Side-chain replacements in a nanobody modelled against ribosomal protein L7ae

The target was the 50S ribosomal protein L7ae from Bacillota: MQNVESGQNKETAKQTADRSSENKIRAYLGFSLRNKTLTLGTDGIEALKKGVRLLIADETIGATAKKRLIACAAEMKCPLYLYRGNIGVFISRPAVKAAALKDKNLADALEKTVRANEQWKLYSGGEI

The starting design was a nanobody of 122 residues: QVQLQESGGGLVQAGDSLRLSCTTSGSTLEDYAMGWFRQAPGEEREFGASILIPGYTKYADSVKGRFTISRDNAKNTVYLQMNSLKAEDTAVYYCAALELPAVDFEGNKKYWGQGTQVTVSS

Predicted starting complex, target first:
Amino acid sequence: MQNVESGQNKETAKQTADRSSENKIRAYLGFSLRNKTLTLGTDGIEALKKGVRLLIADETIGATAKKRLIACAAEMKCPLYLYRGNIGVFISRPAVKAAALKDKNLADALEKTVRANEQWKLYSGGEI
Amino acid sequence: QVQLQESGGGLVQAGDSLRLSCTTSGSTLEDYAMGWFRQAPGEEREFGASILIPGYTKYADSVKGRFTISRDNAKNTVYLQMNSLKAEDTAVYYCAALELPAVDFEGNKKYWGQGTQVTVSS
């Protein structure tokens, strides 16, 4: 029997906003993955020559990988956002810790979403 | 829970244009993929058009090239611009919202408006 006890509190406005943000992130990343405009992993991202619109990574990604992503962001002149959790959870691939979005519309929608979410931080050194 | 209200239906002549609006309340429009469905008398409700974000739209073959879906998130409003209307477009038009992360209007829970009648006379 699930948690059916009386006295369950109403969800706060912040909790609703966080869940809505996560739902949008799942949708945008999921669609980018499905339409093949999402590149996963630091090795794959470094192989890209152009067309990267947005970089995202776990804040806890290893220091070497993080330096590689910072360099990629500078080369592509695109933002890098760091997530306090694991970005792979949004696409049911928990081993994924970094991704690049190559579609402008999906990248713009995702950036707008994560810019307003305190679990995500813009890395200020990601642009020149 | 999102609430949807359609407007802009009416009686028009074949070849005319009509713009439907759907205003959302109770939630922000950005949290949903939005769509328009229609139902002619005695028929099942059928998909017409959907939009996730600008540039990510889908249309039924029967309306492609004639109908354009768009959204204005600041106004919590979705539009259906219907051009070159035909008698076969006569139906009740329903606005639908699909809660993200699902982006496919098949098999997932949708929220519906009450519908607006569009009648195209020949």

The site was largely helical, comprising target residues from Ser20 to Asn35 and from Asp103 to Lys112, and all three nanobody binding loops (CDRs) reached it. Numbering is sequential along each chain and follows no antibody scheme. Every structure and effect described here was predicted, and none was measured. Each step altered the template, meaning the best nanobody so far, and was compared with it.

The first step put leucine in place of Ile53 and phenylalanine in place of Tyr56, both in CDR2. The predicted verdict was a gain, and both were kept. Leu53 still lay against the target's Tyr28, Leu106 and Ala109 but left Asn105. Phe56 added that contact and retained target Phe31, Asp103 and Leu106, while losing the tyrosine's hydrogen bonds to Asn35 and Asp103. Those bonds were apparently dispensable on this hydrophobic patch.

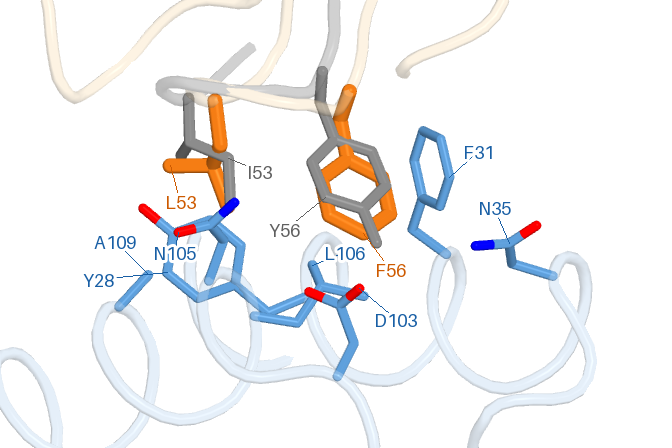
Leucine for Ile53 and phenylalanine for Tyr56 near target Tyr28, Phe31 and Leu106, with old side chains gray, new ones orange and target residues blue. Throughout, dashed lines are the polar contacts of just the one model drawn; some don't hold up in repeat predictions, and the text doesn't count them.

With methionine in place of Pro101 in CDR3, predicted engagement of the target waned sharply. The proline had rested on the target's Asn23, Arg26 and Ala27, whereas the variant could not be placed with confidence. The rigid ring may have held the loop in shape.

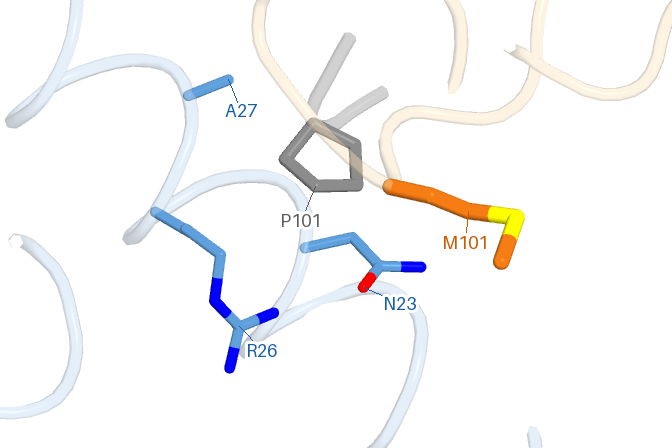
Methionine for Pro101, with target Asn23, Arg26 and Ala27.

Isoleucine in place of both Leu100 and Val103 in CDR3 looked in silico like a major downgrade. No reliable complex emerged. Val103 had only grazed the target, but Leu100 had covered its Asn23, Lys24 and Ala27 and formed a backbone hydrogen bond to Asn23. Branching nearer the backbone might have disturbed that fit.

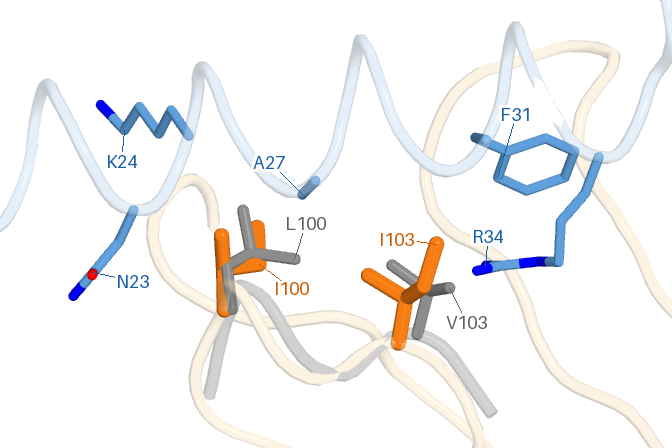
Isoleucine for Leu100 and Val103, with target Asn23, Lys24, Ala27, Phe31 and Arg34.

Isoleucine in place of Leu53, with glutamate in place of Pro54, was judged a heavy loss in the model. The binding geometry became uncertain. Since the starting design had accommodated Ile53, suspicion fell on the glutamate, which added charge and flexibility where the proline's backbone had bonded to the target's Asn105.

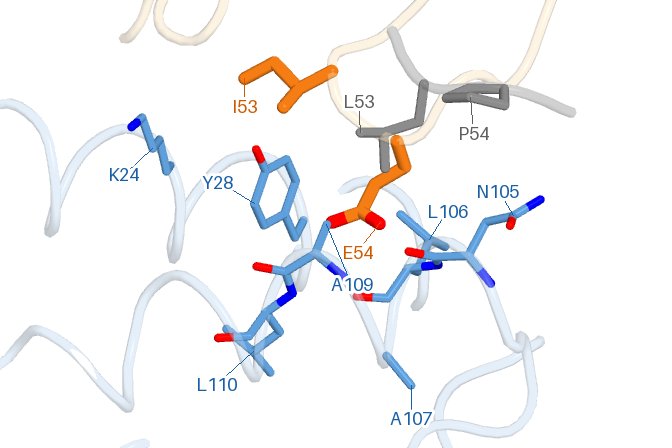
Isoleucine for Leu53 and glutamate for Pro54, laid onto the template's pose near target Tyr28, Asn105 and Leu106.

With aspartate in place of Thr28 in CDR1 and isoleucine in place of Val103, modelled engagement intensified, and both entered the template. Neither residue at position 28 made steady contact. The larger Ile103 settled against the target's Phe31 and Arg34, and the nanobody's Asp104 gained a salt bridge to that arginine. Fuller packing was a plausible cause, which also made Ile100 the likelier problem in the third step.

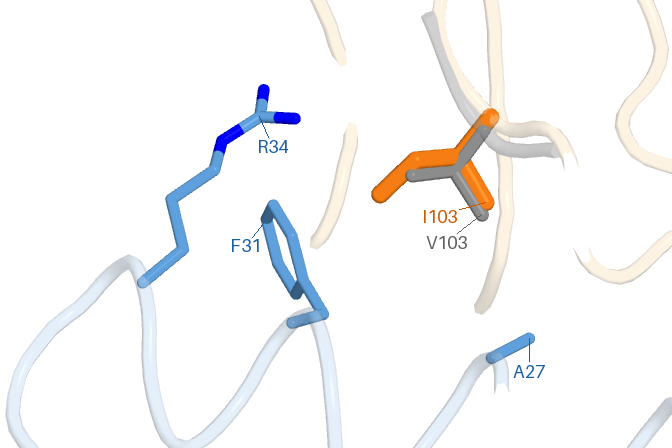
Isoleucine for Val103, with target Ala27, Phe31 and Arg34.

Phenylalanine in place of both Leu52 in CDR2 and Pro101 appeared, by computation, to be a severe downgrade. Leu52 had lain against the target's Tyr28 and Phe31, and Pro101 against the helix around Arg26. The variant had no dependable pose, perhaps because one or both rings were too bulky.

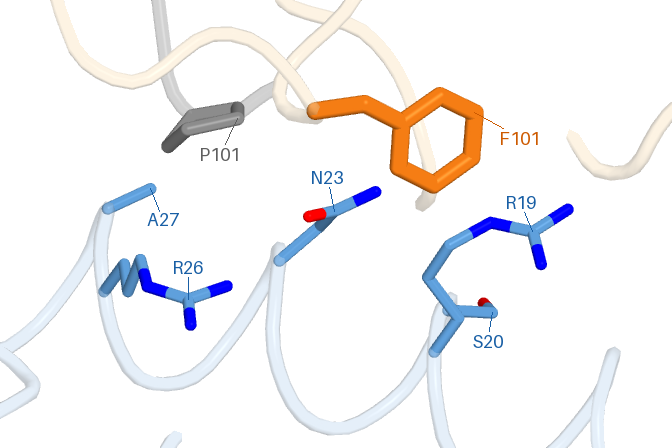
Phenylalanine for Pro101, laid onto the template's pose near target Asn23, Arg26 and Ala27.

For glycine in place of Pro54 and leucine in place of Phe56, the predicted verdict was a large loss. The model found no convincing arrangement. Glycine could have loosened CDR2, while leucine offered less surface than the aromatic ring to the target's Phe31 and Leu106.

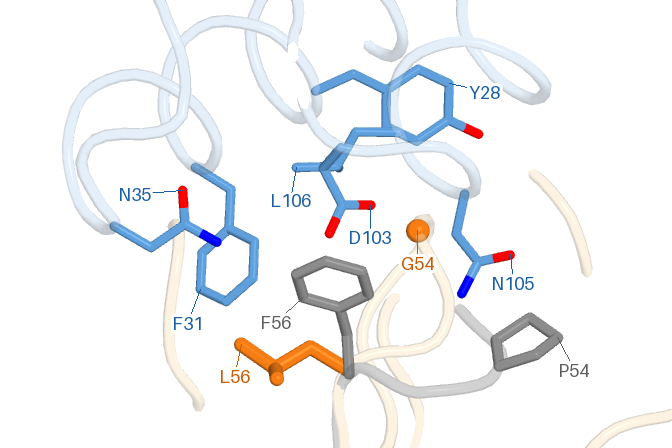
Glycine for Pro54 and leucine for Phe56, laid onto the template's pose near target Phe31, Asn105 and Leu106.

With leucine in place of Ala33 in CDR1 and lysine in place of Gly107 in CDR3, predicted engagement strengthened, and both were carried forward. Leu33 reached the target's Phe31, which alanine had not, and may have filled a gap there. Position 107 remained without steady contact. The backbone hydrogen bond to target Asn105 passed from Pro54 to Gly55, and Phe56 withdrew from target Asp103 and Asn105.

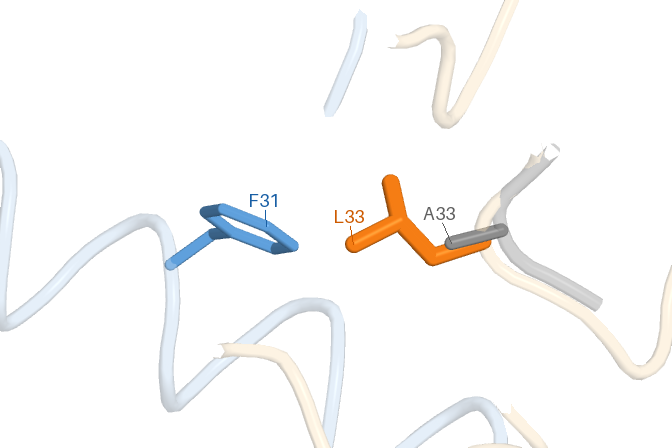
Leucine for Ala33, with target Phe31.

Lysine in place of Glu30 in CDR1, with valine in place of Ile103, looked in silico like a steep downgrade. Glu30 had by then bridged the target's Lys24 and Lys112, whereas Lys30 merely brushed Lys24, as expected of like charges. Ile103 had come to cover target Ala27, Gly30, Phe31 and Arg34, with a backbone bond to Arg34. Valine kept only Ala27 and Phe31.

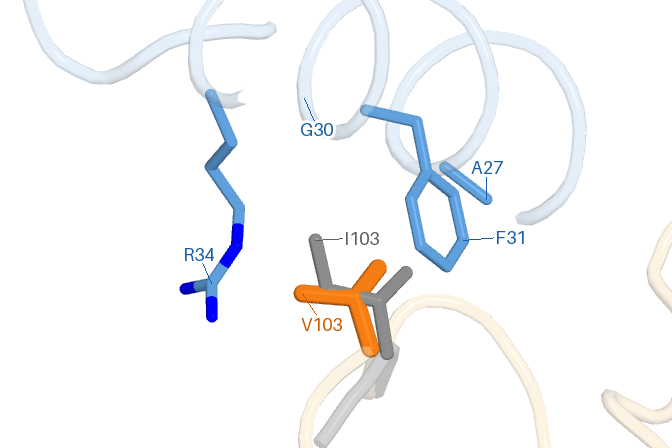
Valine for Ile103, with target Ala27, Gly30, Phe31 and Arg34.

Tryptophan in place of Glu30 and isoleucine in place of Leu100 drew a computed verdict of substantial loss. No trustworthy pose remained. Tryptophan could not form the glutamate's salt bridges to the target's lysines, and Ile100 was again suspect, so the effect could not be apportioned.

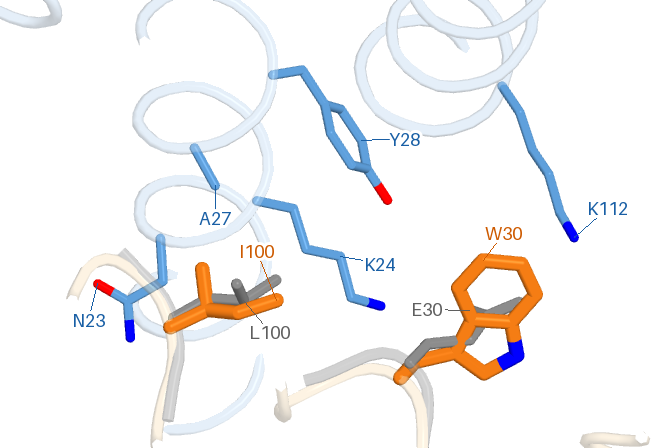
Tryptophan for Glu30 and isoleucine for Leu100, with target Asn23, Lys24, Ala27 and Lys112.

With asparagine alone in place of Gly55 in CDR2, predicted engagement increased, and the variant became the template. The backbone bond to the target's Asn105 persisted, while Glu30 lost its bridge to target Lys112. The contacts did not explain the gain, although asparagine may have steadied the turn.

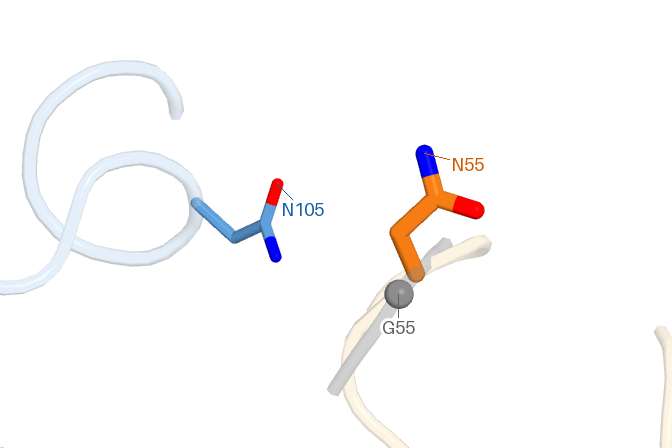
Asparagine for Gly55, with target Asn105.

Histidine in place of Asn55 and leucine in place of Ile103 amounted to a pronounced downgrade in the model. His55 touched the target's Asn105 without the backbone bond, Leu103 only skimmed Ala27, Phe31 and Arg34, and the nanobody's Leu33 lost Phe31. Salt bridges gained by Glu30 and Asp31, to target Lys112 and Lys24 respectively, apparently did not compensate.

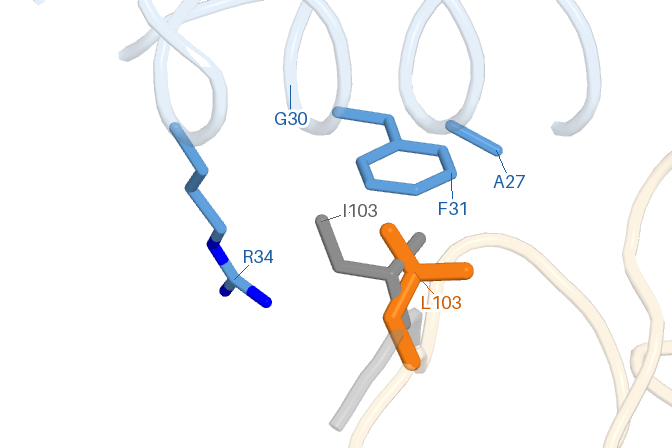
Leucine for Ile103, with target Ala27, Gly30, Phe31 and Arg34.

For proline in place of Leu53 and isoleucine in place of Leu100, the predicted verdict was a severe loss. As with every Ile100 variant, the pose was unresolved. Proline could also have bent CDR2 and reduced its coverage of the target's Tyr28, Leu106 and Ala109.

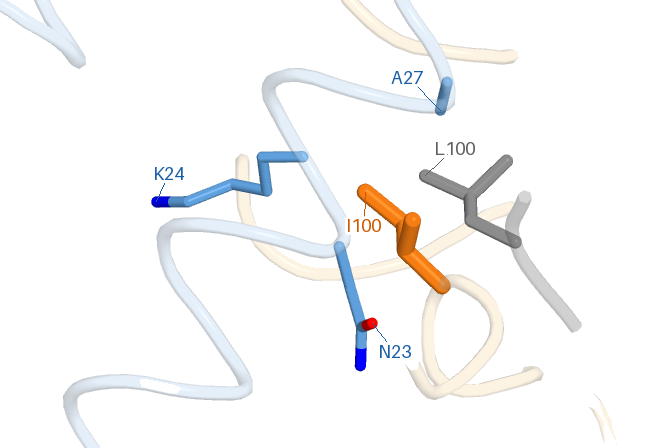
Isoleucine for Leu100, with target Asn23, Lys24 and Ala27.

With phenylalanine in place of Leu52 and tyrosine in place of Leu53, modelled engagement fell steeply. Both rings touched the target's Tyr28, but Phe52 exchanged Phe31 for Ala27, and Tyr53 abandoned Leu106 and Ala109 while hydrogen-bonding to Lys112. Pro54 reached target Ala109, and Asn55 lost its bond to Asn105. The added bulk seemed to displace CDR2.

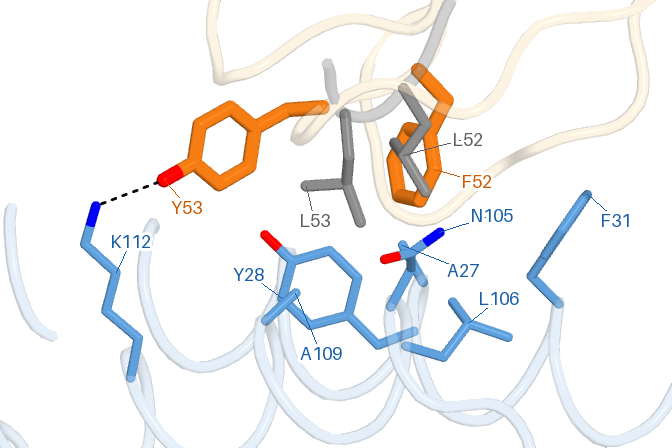
Phenylalanine for Leu52 and tyrosine for Leu53, with target Tyr28, Phe31, Leu106, Ala109 and Lys112.

Isoleucine in place of Leu52 and phenylalanine in place of Ile103 looked in silico like a large downgrade. Ile52 preserved the contacts with the target's Tyr28 and Phe31, but Phe103 lost Ala27, Gly30 and the backbone bond to Arg34. The ring probably sat poorly on the helix, although Pro101 regained target Ala27 and Glu30 its bridge to Lys112.

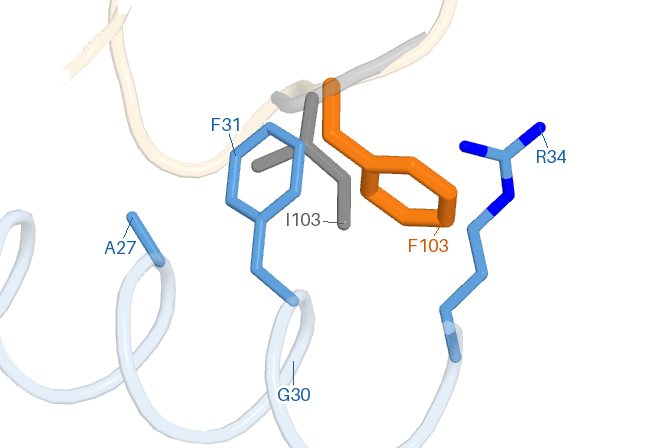
Phenylalanine for Ile103, with target Ala27, Gly30, Phe31 and Arg34.

Valine alone in place of Ile103 was computed to be a loss. It kept the backbone bond to the target's Arg34 but no longer packed against Gly30 or Arg34, while Leu53 picked up target Asn105. This isolated replacement suggested that isoleucine's extra carbon supplied useful packing.

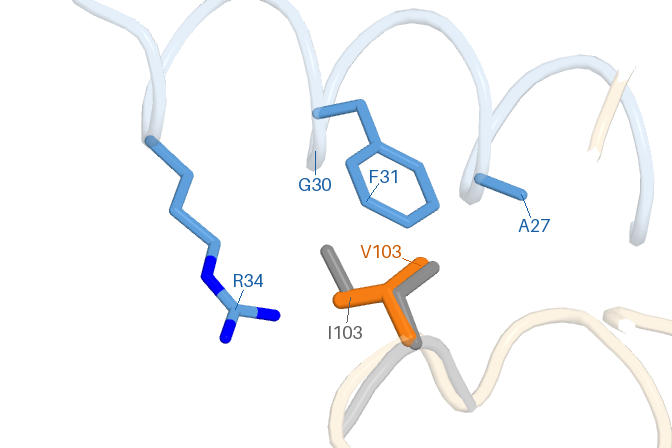
Valine for Ile103, with target Ala27, Gly30, Phe31 and Arg34.

The best design was therefore the Asn55 variant, which also carried Asp28, Leu33, Leu53, Phe56, Ile103 and Lys107. Its interface was modelled with confidence, and it was predicted to bind far better than the starting design.

Its sequence was: QVQLQESGGGLVQAGDSLRLSCTTSGSDLEDYLMGWFRQAPGEEREFGASILLPNFTKYADSVKGRFTISRDNAKNTVYLQMNSLKAEDTAVYYCAALELPAIDFEKNKKYWGQGTQVTVSS

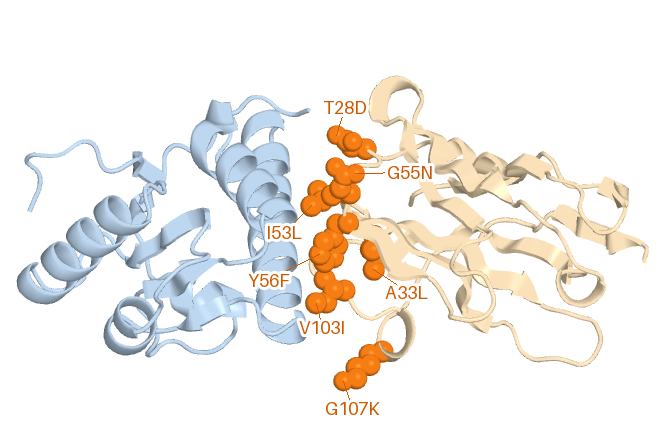
The final complex, with the target pale blue, the nanobody pale orange and the side chains that differ from the start as orange spheres.

Overall, the predictions favored closely fitted hydrophobic side chains on this target. The nanobody's Leu33, Leu52, Leu53 and Phe56 together covered the target's Tyr28, Phe31, Leu106 and Ala109. In CDR3, Leu100 and Pro101 met the helix from target Asn23 to Ala27, and Ile103 continued along it to Arg34. At the polar edge, the favored design had an acidic residue at position 30 facing target Lys24, Asp31 bonded to target Ser20, and asparagine at position 55 with its backbone bonded to target Asn105. Only the preferences for Asn55, Pro101 and Ile103 rested on single replacements, the rest being inferred from pairs or from contacts. The predictions argued against removing either proline at positions 54 and 101, and against isoleucine at 100, aromatic rings at 52 and 53, lysine or tryptophan at 30, and valine, leucine or phenylalanine at 103.